The target is a RelE/ParE family toxin from a type II toxin-antitoxin system of a gammaproteobacterium: MSVEWEPSATAELVEHVVDYAERYDPVVAYRIYDDVRERAEILDDQPRLGRPGRVRGTREFVVTGTPFILVYQVESSTVRMLRVLHGHQQWPSD

The starting binder is a nanobody, numbered sequentially along its chain: DVQLVESGGGLVQPGGSLRLSCAASESIAGIPLMAWYRQGPGEQRELVAVITVGGRASYADSVKGRFTISRDNAKNMVYLLMSNLRPEDTAVYYCNRDRNSPWGQGTQVTVSS

Predicted complex (target, then binder):
């Protein structure tokens, strides 16, 4: 399978990382960014590692060692990243 | 994938300066973080500097005050300005967007007297 990122998921990852870098430390932010992208690739081989998601038809994968949750969907040839949530972020938020 | 080509390395005396360049094959304007790494002889690759899309930078302790990372999103370039170089800075230098993206060949910096 391949991993594809919806524009909204990419924007959320960017926003979270930039906010972290500006508030705390770019070096730590880069490590977190790198870890999230690396862990998303695991889902290429093991698309059902995440739990069934809060929204029907999605799955959620907690990125260990980071505050982030990947919300994704398993399609026939693609794992599609829909959202990147902060661990205490409410979703769906309406 | 974004292809990255590093250049600007060379042989320099201690105390000297070099500017490394990293040319990207695609726009970097949407890439939230860009980084420089280095790998010395017999060593593991280590993070040297990072820069956000907004221009905020951070550095490894070993290079703070001597190195400056910058990015030019319009030209798809990332730079590392290295000043007051020491023999310990001798390494192959790489730029990258994350550890899982393809690495370039790097550019050799040799600081020797």
């Amino acid at each position: 399978m391949s991993v594809e990122w919806e524009p909204s998921a990419t924007a959320e990852l960017v926003e979270h990382v930039v906010d972290y870098a500006e508030r705390y430390d770019p070096v730590v932010a880069y490590r977190i960014y790198d870890d999230v992208r690396e862990r998303a690739e695991i889902l290429d081989d093991q698309p059902r590692l995440g739990r069934p998601g809060r929204v029907r038809g999605t799955r959620e994968f907690v990125v260990t060692g980071t505050p982030f949750i990947l919300v994704y969907q398993v399609e026939s040839s693609t794992v599609r990243m829909l959202r990147v949530l902060h661990g205490h972020q409410q979703w769906p938020s309406d | 994938d974004v292809q990255l080509v590093e250049s600007g390395g060379g042989l320099v005396q201690p105390g000297g300066s070099l500017r490394l360049s990293c040319a990207a094959s695609e726009s970097i304007a949407g890439i939230p973080l860009m980084a420089w790494y280095r790998q010395g002889p017999g060593e593991q690759r280590e993070l040297v500097a990072v820069i956000t899309v907004g221009g905020r930078a951070s550095y490894a302790d070993s290079v703070k005050g001597r190195f400056t990372i910058s990015r030019d999103n319009a030209k798809n370039m990332v730079y590392l300005l290295m000043s007051n170089l020491r023999p310990e800075d001798t390494a192959v230098y790489y730029c990258n967007r994350d550890r899982n993206s393809p690495w370039g060949q790097g550019t050799q910096v040799t600081v020797s007297s």

The site is a helical face of the target. Its Tyr30 rests against the binder's Leu33, Ala35, Tyr37, Leu47 and Val50. To one side lie the target's nonpolar Val14, Val18, Ala21, Pro26 and Val27. To the other are its Asp34, Asp35 and Glu38, which pair with Arg99 in the binder's CDR3.

All structures and changes in binding here are predictions, not measurements. Each round mutates the best design so far, called the parent, and is compared with it.

## Round 1: positions 58 and 98

After the mutations Ser58 to Phe and Asp98 to Ser, does predicted binding go down? No, it goes up a great deal.

In CDR2, Ser58 meets only the target's Pro26, whereas Phe spreads over Val18, Ala21 and Pro26, a nonpolar patch well suited to an aromatic ring. In CDR3, Ser98 gives up the salt bridge from Asp98 to the target's Arg37 and just grazes Tyr30 and Asp34. The binder's Tyr37 also gains a hydrogen bond to Tyr30. The added packing is a plausible cause, though neither mutation is tested alone. Both carry forward.

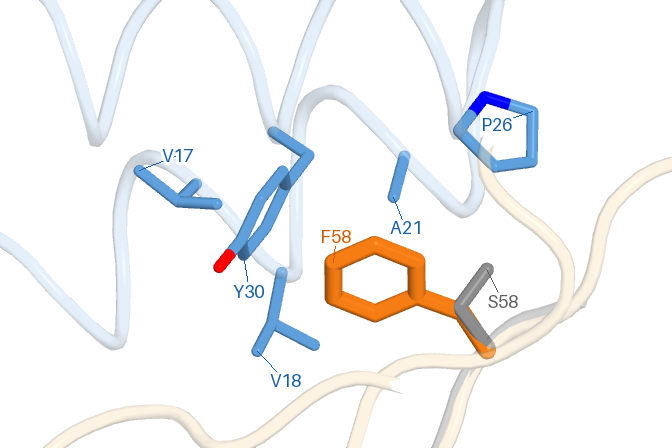
Ser58 to Phe near the target's Val18, Ala21 and Pro26, with the old binder laid onto the new pose, the old side chain gray, the new one orange and target residues blue. Only one of the repeated predictions is pictured each time, with dashes for its possible hydrogen bonds; the text follows the consensus of the predictions, so the two can differ.

## Round 2: positions 33, 56 and 59

True or false: Leu33 to Ser, Arg56 to Trp and Tyr59 to His together change predicted binding very little. False; it deteriorates sharply.

In the parent, Leu33 of CDR1 lies against the target's Val14, Tyr30 and Tyr33. In CDR2, Arg56 pairs with the target's Glu22, and Tyr59 brushes Pro26. The variant has no reliable pose. Removing a hydrophobic side chain and a positive charge could both hurt, but the effects cannot be separated.

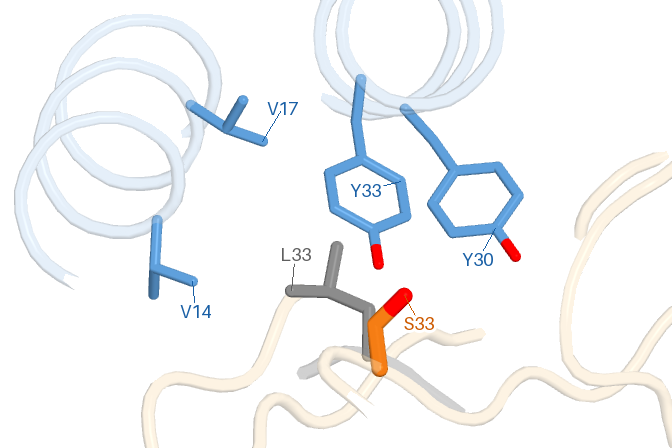
Leu33 to Ser near the target's Val14, Tyr30 and Tyr33, with the variant laid onto the parent's pose.

## Round 3: position 33

Does Leu33 to Tyr make the binder less effective? Yes, it is predicted to be much less effective.

No trustworthy pose emerges here either. Leucine fits among the target's Val14, Tyr30 and Tyr33, and a longer, rigid ring with a polar tip may not suit that space.

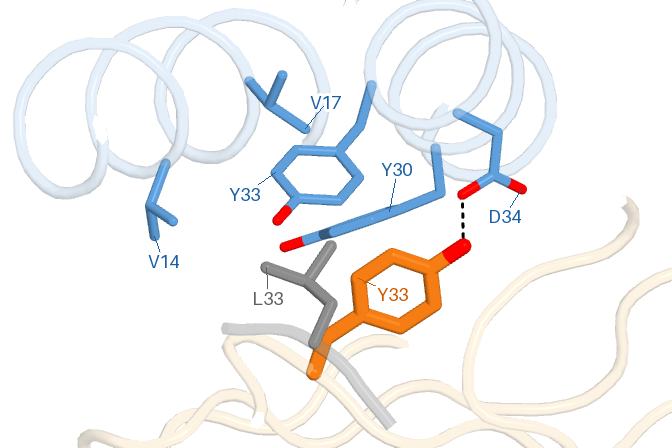
Leu33 to Tyr in the binder, near the target's Val14, Tyr30 and Tyr33.

## Round 4: position 98

Would you expect Ser98 to Leu to destabilise the complex? Yes, the modelled complex is greatly destabilised.

Ser98 only skims the target's Tyr30 and Asp34, yet leucine leaves the binder without a dependable pose. A branched, greasy side chain may sit poorly beside the charged Asp34, although the contacts do not establish this.

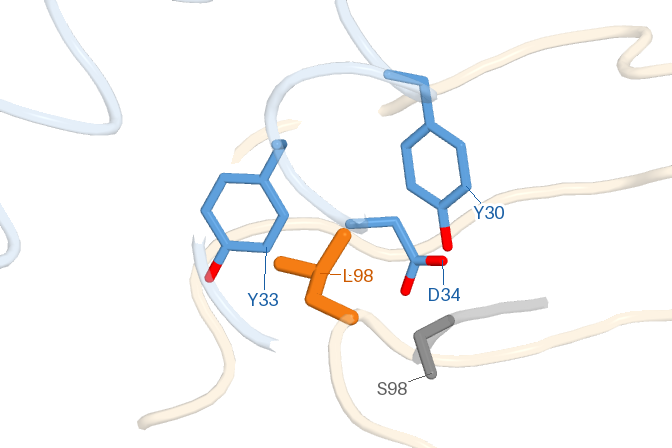
Ser98 to Leu near the target's Tyr30, Tyr33 and Asp34.

## Round 5: positions 35 and 59

Up, down or flat: how do Ala35 to Gln and Tyr59 to Arg affect predicted binding? Down, by a lot.

Ala35 in CDR1 sits against the target's Tyr30, while Gln instead forms a hydrogen bond to Asp34. Arg59 does not keep the light touch on Pro26. The binder's Tyr37 loses its packing and hydrogen bond with Tyr30, and Leu33 leaves Val14. Phe58 now reaches Tyr30, and Arg99 bonds to the backbone of the target's Arg31, bringing positive charges close together. The new contacts apparently cannot repay the disruption around Tyr30.

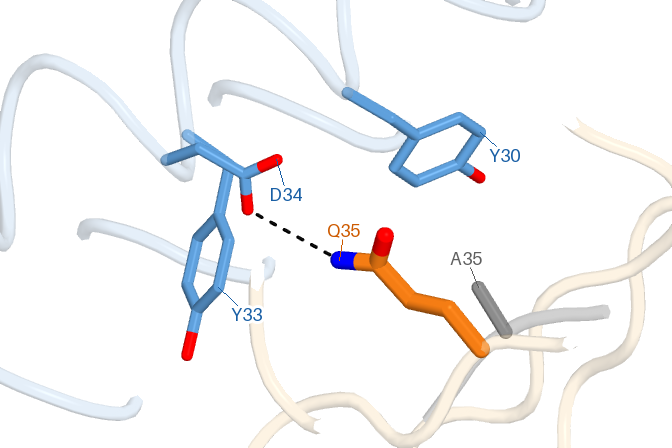
Ala35 to Gln near the target's Tyr30, Tyr33 and Asp34.

## Round 6: positions 58, 97 and 98

With Phe58 to Val, Arg97 to Ile and Ser98 to Gln, does predicted binding fall? Yes, it falls.

Val58 still meets the target's Val18, Ala21 and Pro26, though with a smaller side chain. Ile97 keeps the backbone hydrogen bond to Tyr30 and removes a positive charge near the target's Arg37. Gln98 lightly touches Tyr30, Asp34 and Arg37. Elsewhere, Arg56 gains a salt bridge to the target's Asp19, but the binder's Tyr37 loses its hydrogen bond to Tyr30. That loss and thinner packing may explain the decline.

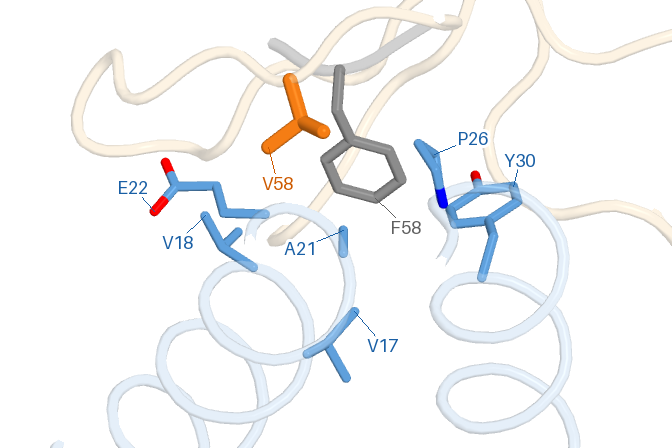
Phe58 to Val near the target's Val18, Ala21 and Pro26.

## Round 7: position 59

True or false: Tyr59 to Leu makes little difference to computed binding. False; binding weakens.

Both side chains merely brush the target's Pro26, so the contacts do not explain the result. Tyrosine may help support CDR2 from within the binder.

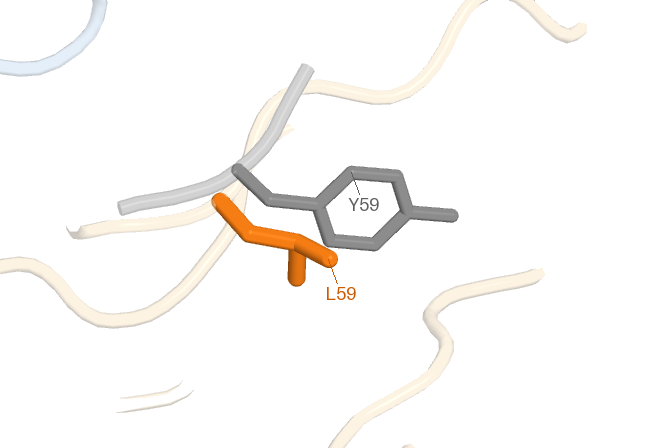
Tyr59 to Leu, with no target residue close enough to be drawn.

## Round 8: positions 35, 56 and 58

Do Ala35 to Leu, Arg56 to Asn and Phe58 to Glu make the binder less effective? Yes, far less in the prediction.

The variant finds no convincing pose, and any of the mutations could be responsible. Leu35 adds bulk where alanine meets the target's Tyr30, Asn56 cannot form a salt bridge with Glu22, and Glu58 brings a charge to a nonpolar patch.

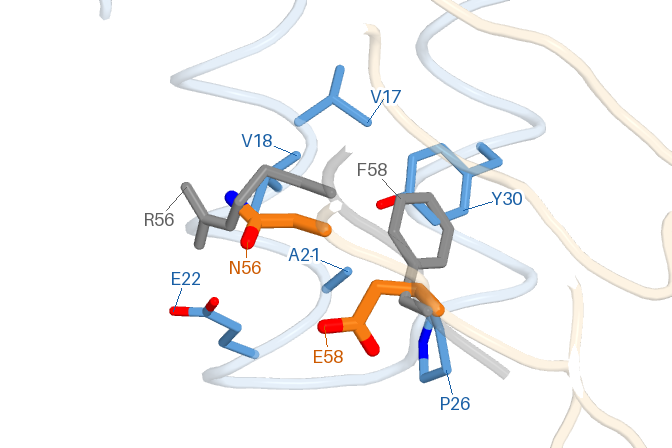
Phe58 to Glu and Arg56 to Asn near the target's Val18, Ala21, Glu22 and Pro26.

## Round 9: positions 58 and 98

Would you expect Phe58 to Ala with Ser98 to Leu to destabilise the complex? Yes, a large loss of stability is predicted.

Again the pose is uncertain. Alanine removes the ring covering the target's Val18, Ala21 and Pro26. However, Leu98 has this effect alone in round 4, so the cost of Ala58 cannot be read here.

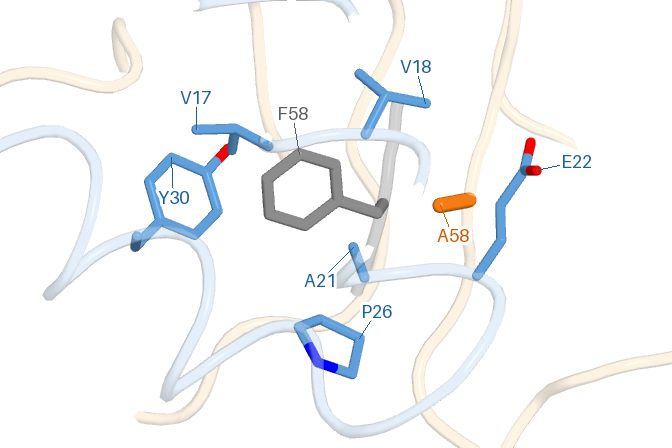
Phe58 to Ala near the target's Val18, Ala21 and Pro26.

## Round 10: position 58

Up, down or flat: what does Phe58 to Trp do to modelled binding? Down, steeply.

The pose shifts, and Trp58 lies on the target's Pro26 and Val27, away from Val18 and Ala21. The binder's Pro32 moves from Thr10 to Val14, Leu33 moves from Val14 to Val17, and Leu47 loses Tyr30, although Ser98 gains a backbone hydrogen bond to it. The larger ring seems unable to take phenylalanine's place without displacing the binder.

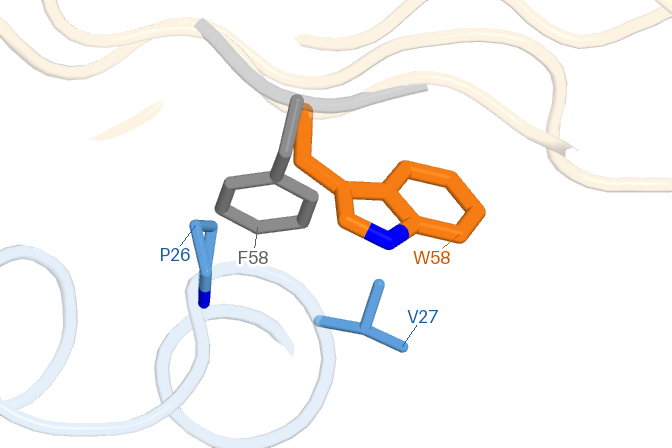
Phe58 to Trp near the target's Pro26 and Val27, with the old binder laid onto the new pose.

## Round 11: positions 58, 98 and 99

After Phe58 to Ser, Ser98 to Gly and Arg99 to Tyr, does predicted binding drop? Yes, it drops a long way.

In a shifted pose, Ser58 hardly reaches the target's Pro26. Tyr99 keeps the backbone hydrogen bond to Asp34 and leans on the target's Arg37 and Glu38, but lacks arginine's salt bridges to Asp34 and Asp35. Gly98 makes a backbone hydrogen bond to Tyr30, while the binder's Tyr37 and Arg97 lose their bonds to that residue. Weaker anchoring on both sides of Tyr30 is a likely explanation.

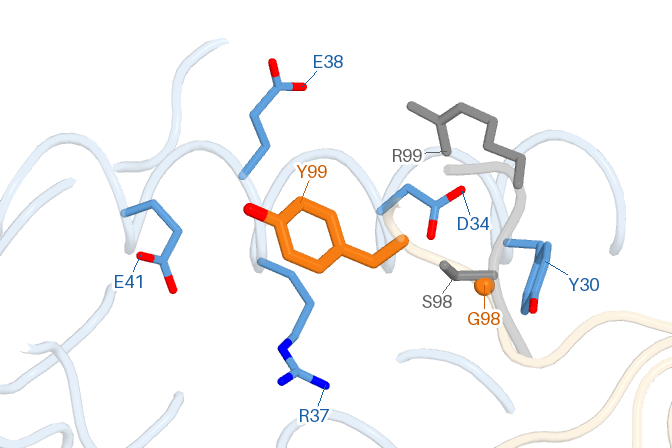
Arg99 to Tyr and Ser98 to Gly near the target's Tyr30, Asp34, Arg37 and Glu38, with the old binder laid onto the new pose.

## Round 12: positions 33 and 52

True or false: Leu33 to Ile with Thr52 to Ile leaves predicted binding much the same. False; it deteriorates greatly.

Ile33 keeps the target's Tyr30 and Tyr33 but misses Val14. Thr52 in CDR2 also rests on Val14, whereas Ile52 only grazes Val18. The binder's Asn100 gains contact with Glu38. Both mutated positions let go of Val14, which suggests that shape matters here as well as hydrophobicity.

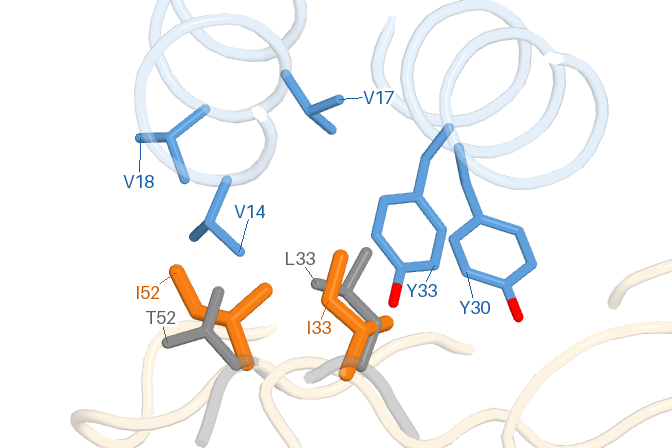
Leu33 to Ile and Thr52 to Ile near the target's Val14, Val18, Tyr30 and Tyr33.

## Round 13: positions 58 and 99

Do Phe58 to Asn and Arg99 to Met leave the binder less effective? Yes, computed binding is much weaker.

Asn58 forms a hydrogen bond to the target's Asp25 and meets Pro26 and Val27, abandoning Val18 and Ala21. Leu33 loses Val14. Met99 retains the packing and backbone hydrogen bond at Asp34, but forms no salt bridges. A long neutral side chain probably cannot replace arginine against these acidic residues, though Asn58 may share the cost.

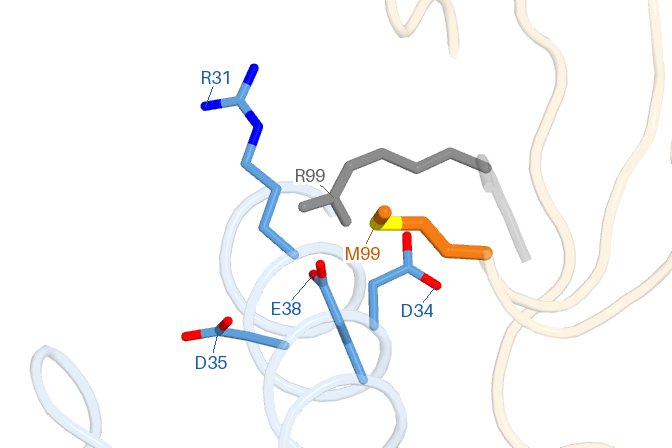
Arg99 to Met near the target's Asp34, Asp35 and Glu38.

## Round 14: positions 32, 35 and 99

Would you expect Pro32 to Leu, Ala35 to Val and Arg99 to Gly to destabilise the complex? Yes, severely, according to the prediction.

No reliable pose remains. Pro32 in CDR1 contacts the target's Thr10 and Tyr33 in the parent, and replacing it may loosen the loop. Val35 may crowd Tyr30, and Gly99 has no side chain to pair with Asp34 and Asp35.

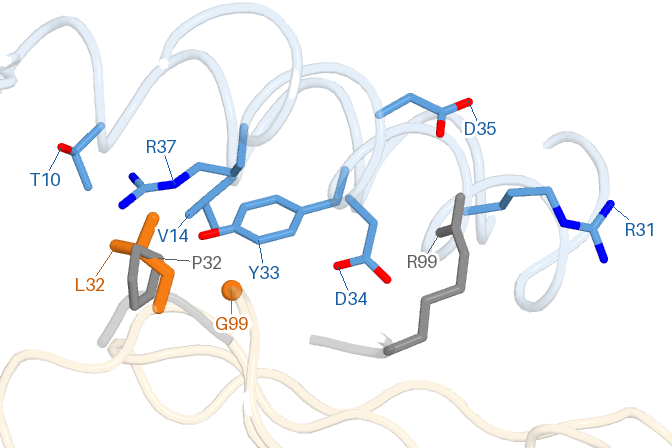
Pro32 to Leu and Arg99 to Gly near the target's Thr10, Tyr33, Asp34 and Asp35.

## Round 15: position 54

Up, down or flat: how does Gly54 to Asp affect predicted binding? Up.

Gly54 in CDR2 has no steady contact with the target, and Asp54 comes near the target's Glu15, which should be repulsive. However, the binder's Arg56 switches its salt bridge from Glu22 to Glu15. Aspartate may steady the loop or help orient that arginine. The mutation carries forward.

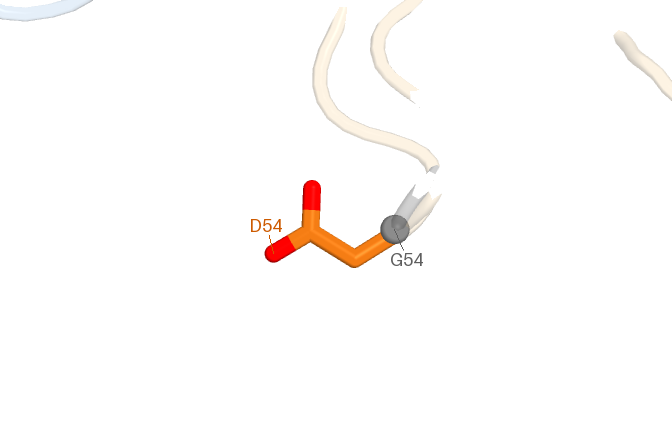
Gly54 to Asp, with no target residue close enough to be drawn.

## Round 16: positions 53, 98 and 101

After Val53 to Ser, Ser98 to Ala and Ser101 to Ala, does predicted binding go down? No, it goes up.

Positions 53 in CDR2 and 101 in CDR3 make no steady target contact before or after, and Ala98 skims the target's Tyr30 and Asp34 as serine does. The binder's Asp54 is no longer close to Glu15, but Pro32 loses the target's Tyr33 and Arg97 loses its backbone hydrogen bond to Tyr30. Relief of charge repulsion may help, though the contacts give no clear explanation. All three mutations carry forward.

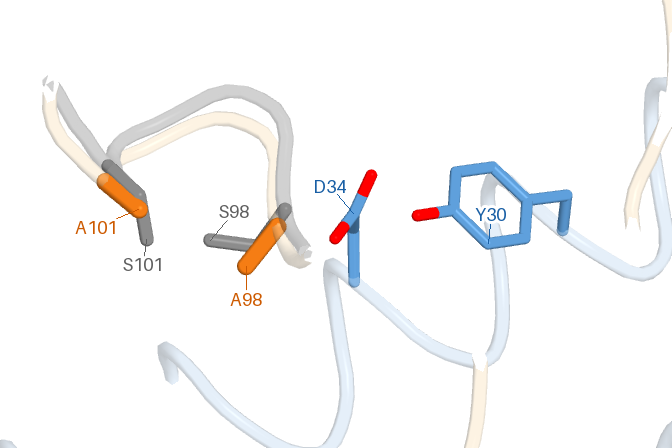
Ser98 to Ala and Ser101 to Ala, shown with the target's Tyr30 and Asp34.

## What the target wants

The best design is the one from round 16: DVQLVESGGGLVQPGGSLRLSCAASESIAGIPLMAWYRQGPGEQRELVAVITSDGRAFYADSVKGRFTISRDNAKNMVYLLMSNLRPEDTAVYYCNRARNAPWGQGTQVTVSS

It differs from the start by Val53 to Ser, Gly54 to Asp, Ser58 to Phe, Asp98 to Ala and Ser101 to Ala. Its predicted binding is far better, and its interface is modelled with confidence.

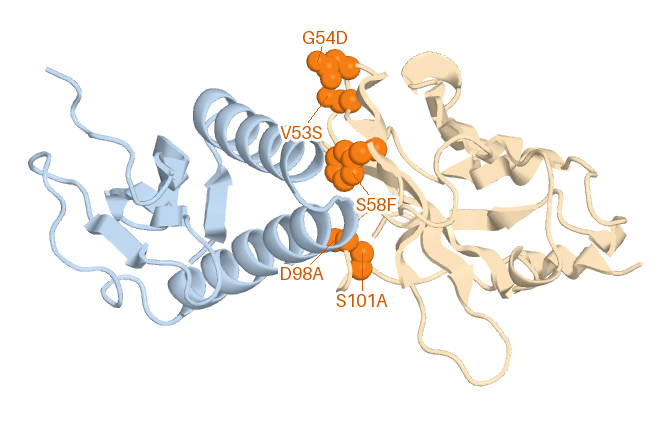
The final complex, with the target pale blue, the binder pale orange and the side chains that differ from the start as orange spheres.

The predictions favor a close nonpolar fit around the target's Tyr30, made by the binder's Leu33, Ala35, Tyr37, Leu47 and Val50, with Tyr37 adding a hydrogen bond. Beside it, they favor Phe58 on the patch around Ala21 and Pro26, Thr52 on Val14 and Pro32 on Thr10. On the flanks, they favor positive side chains facing the target's acids: Arg99 at Asp34, Asp35 and Glu38, and Arg56 at Glu15. Aspartate is preferred to glycine at binder position 54, and the better designs have a small Ser or Ala at 98.

The clearest mutations to avoid, each predicted to hurt on its own, are Tyr at 33, Trp at 58, Leu at 59 and Leu at 98. Enlarging Ala35, shrinking Phe58 and removing the charge at 56 or 99 also look unfavorable, though these appear only alongside other mutations.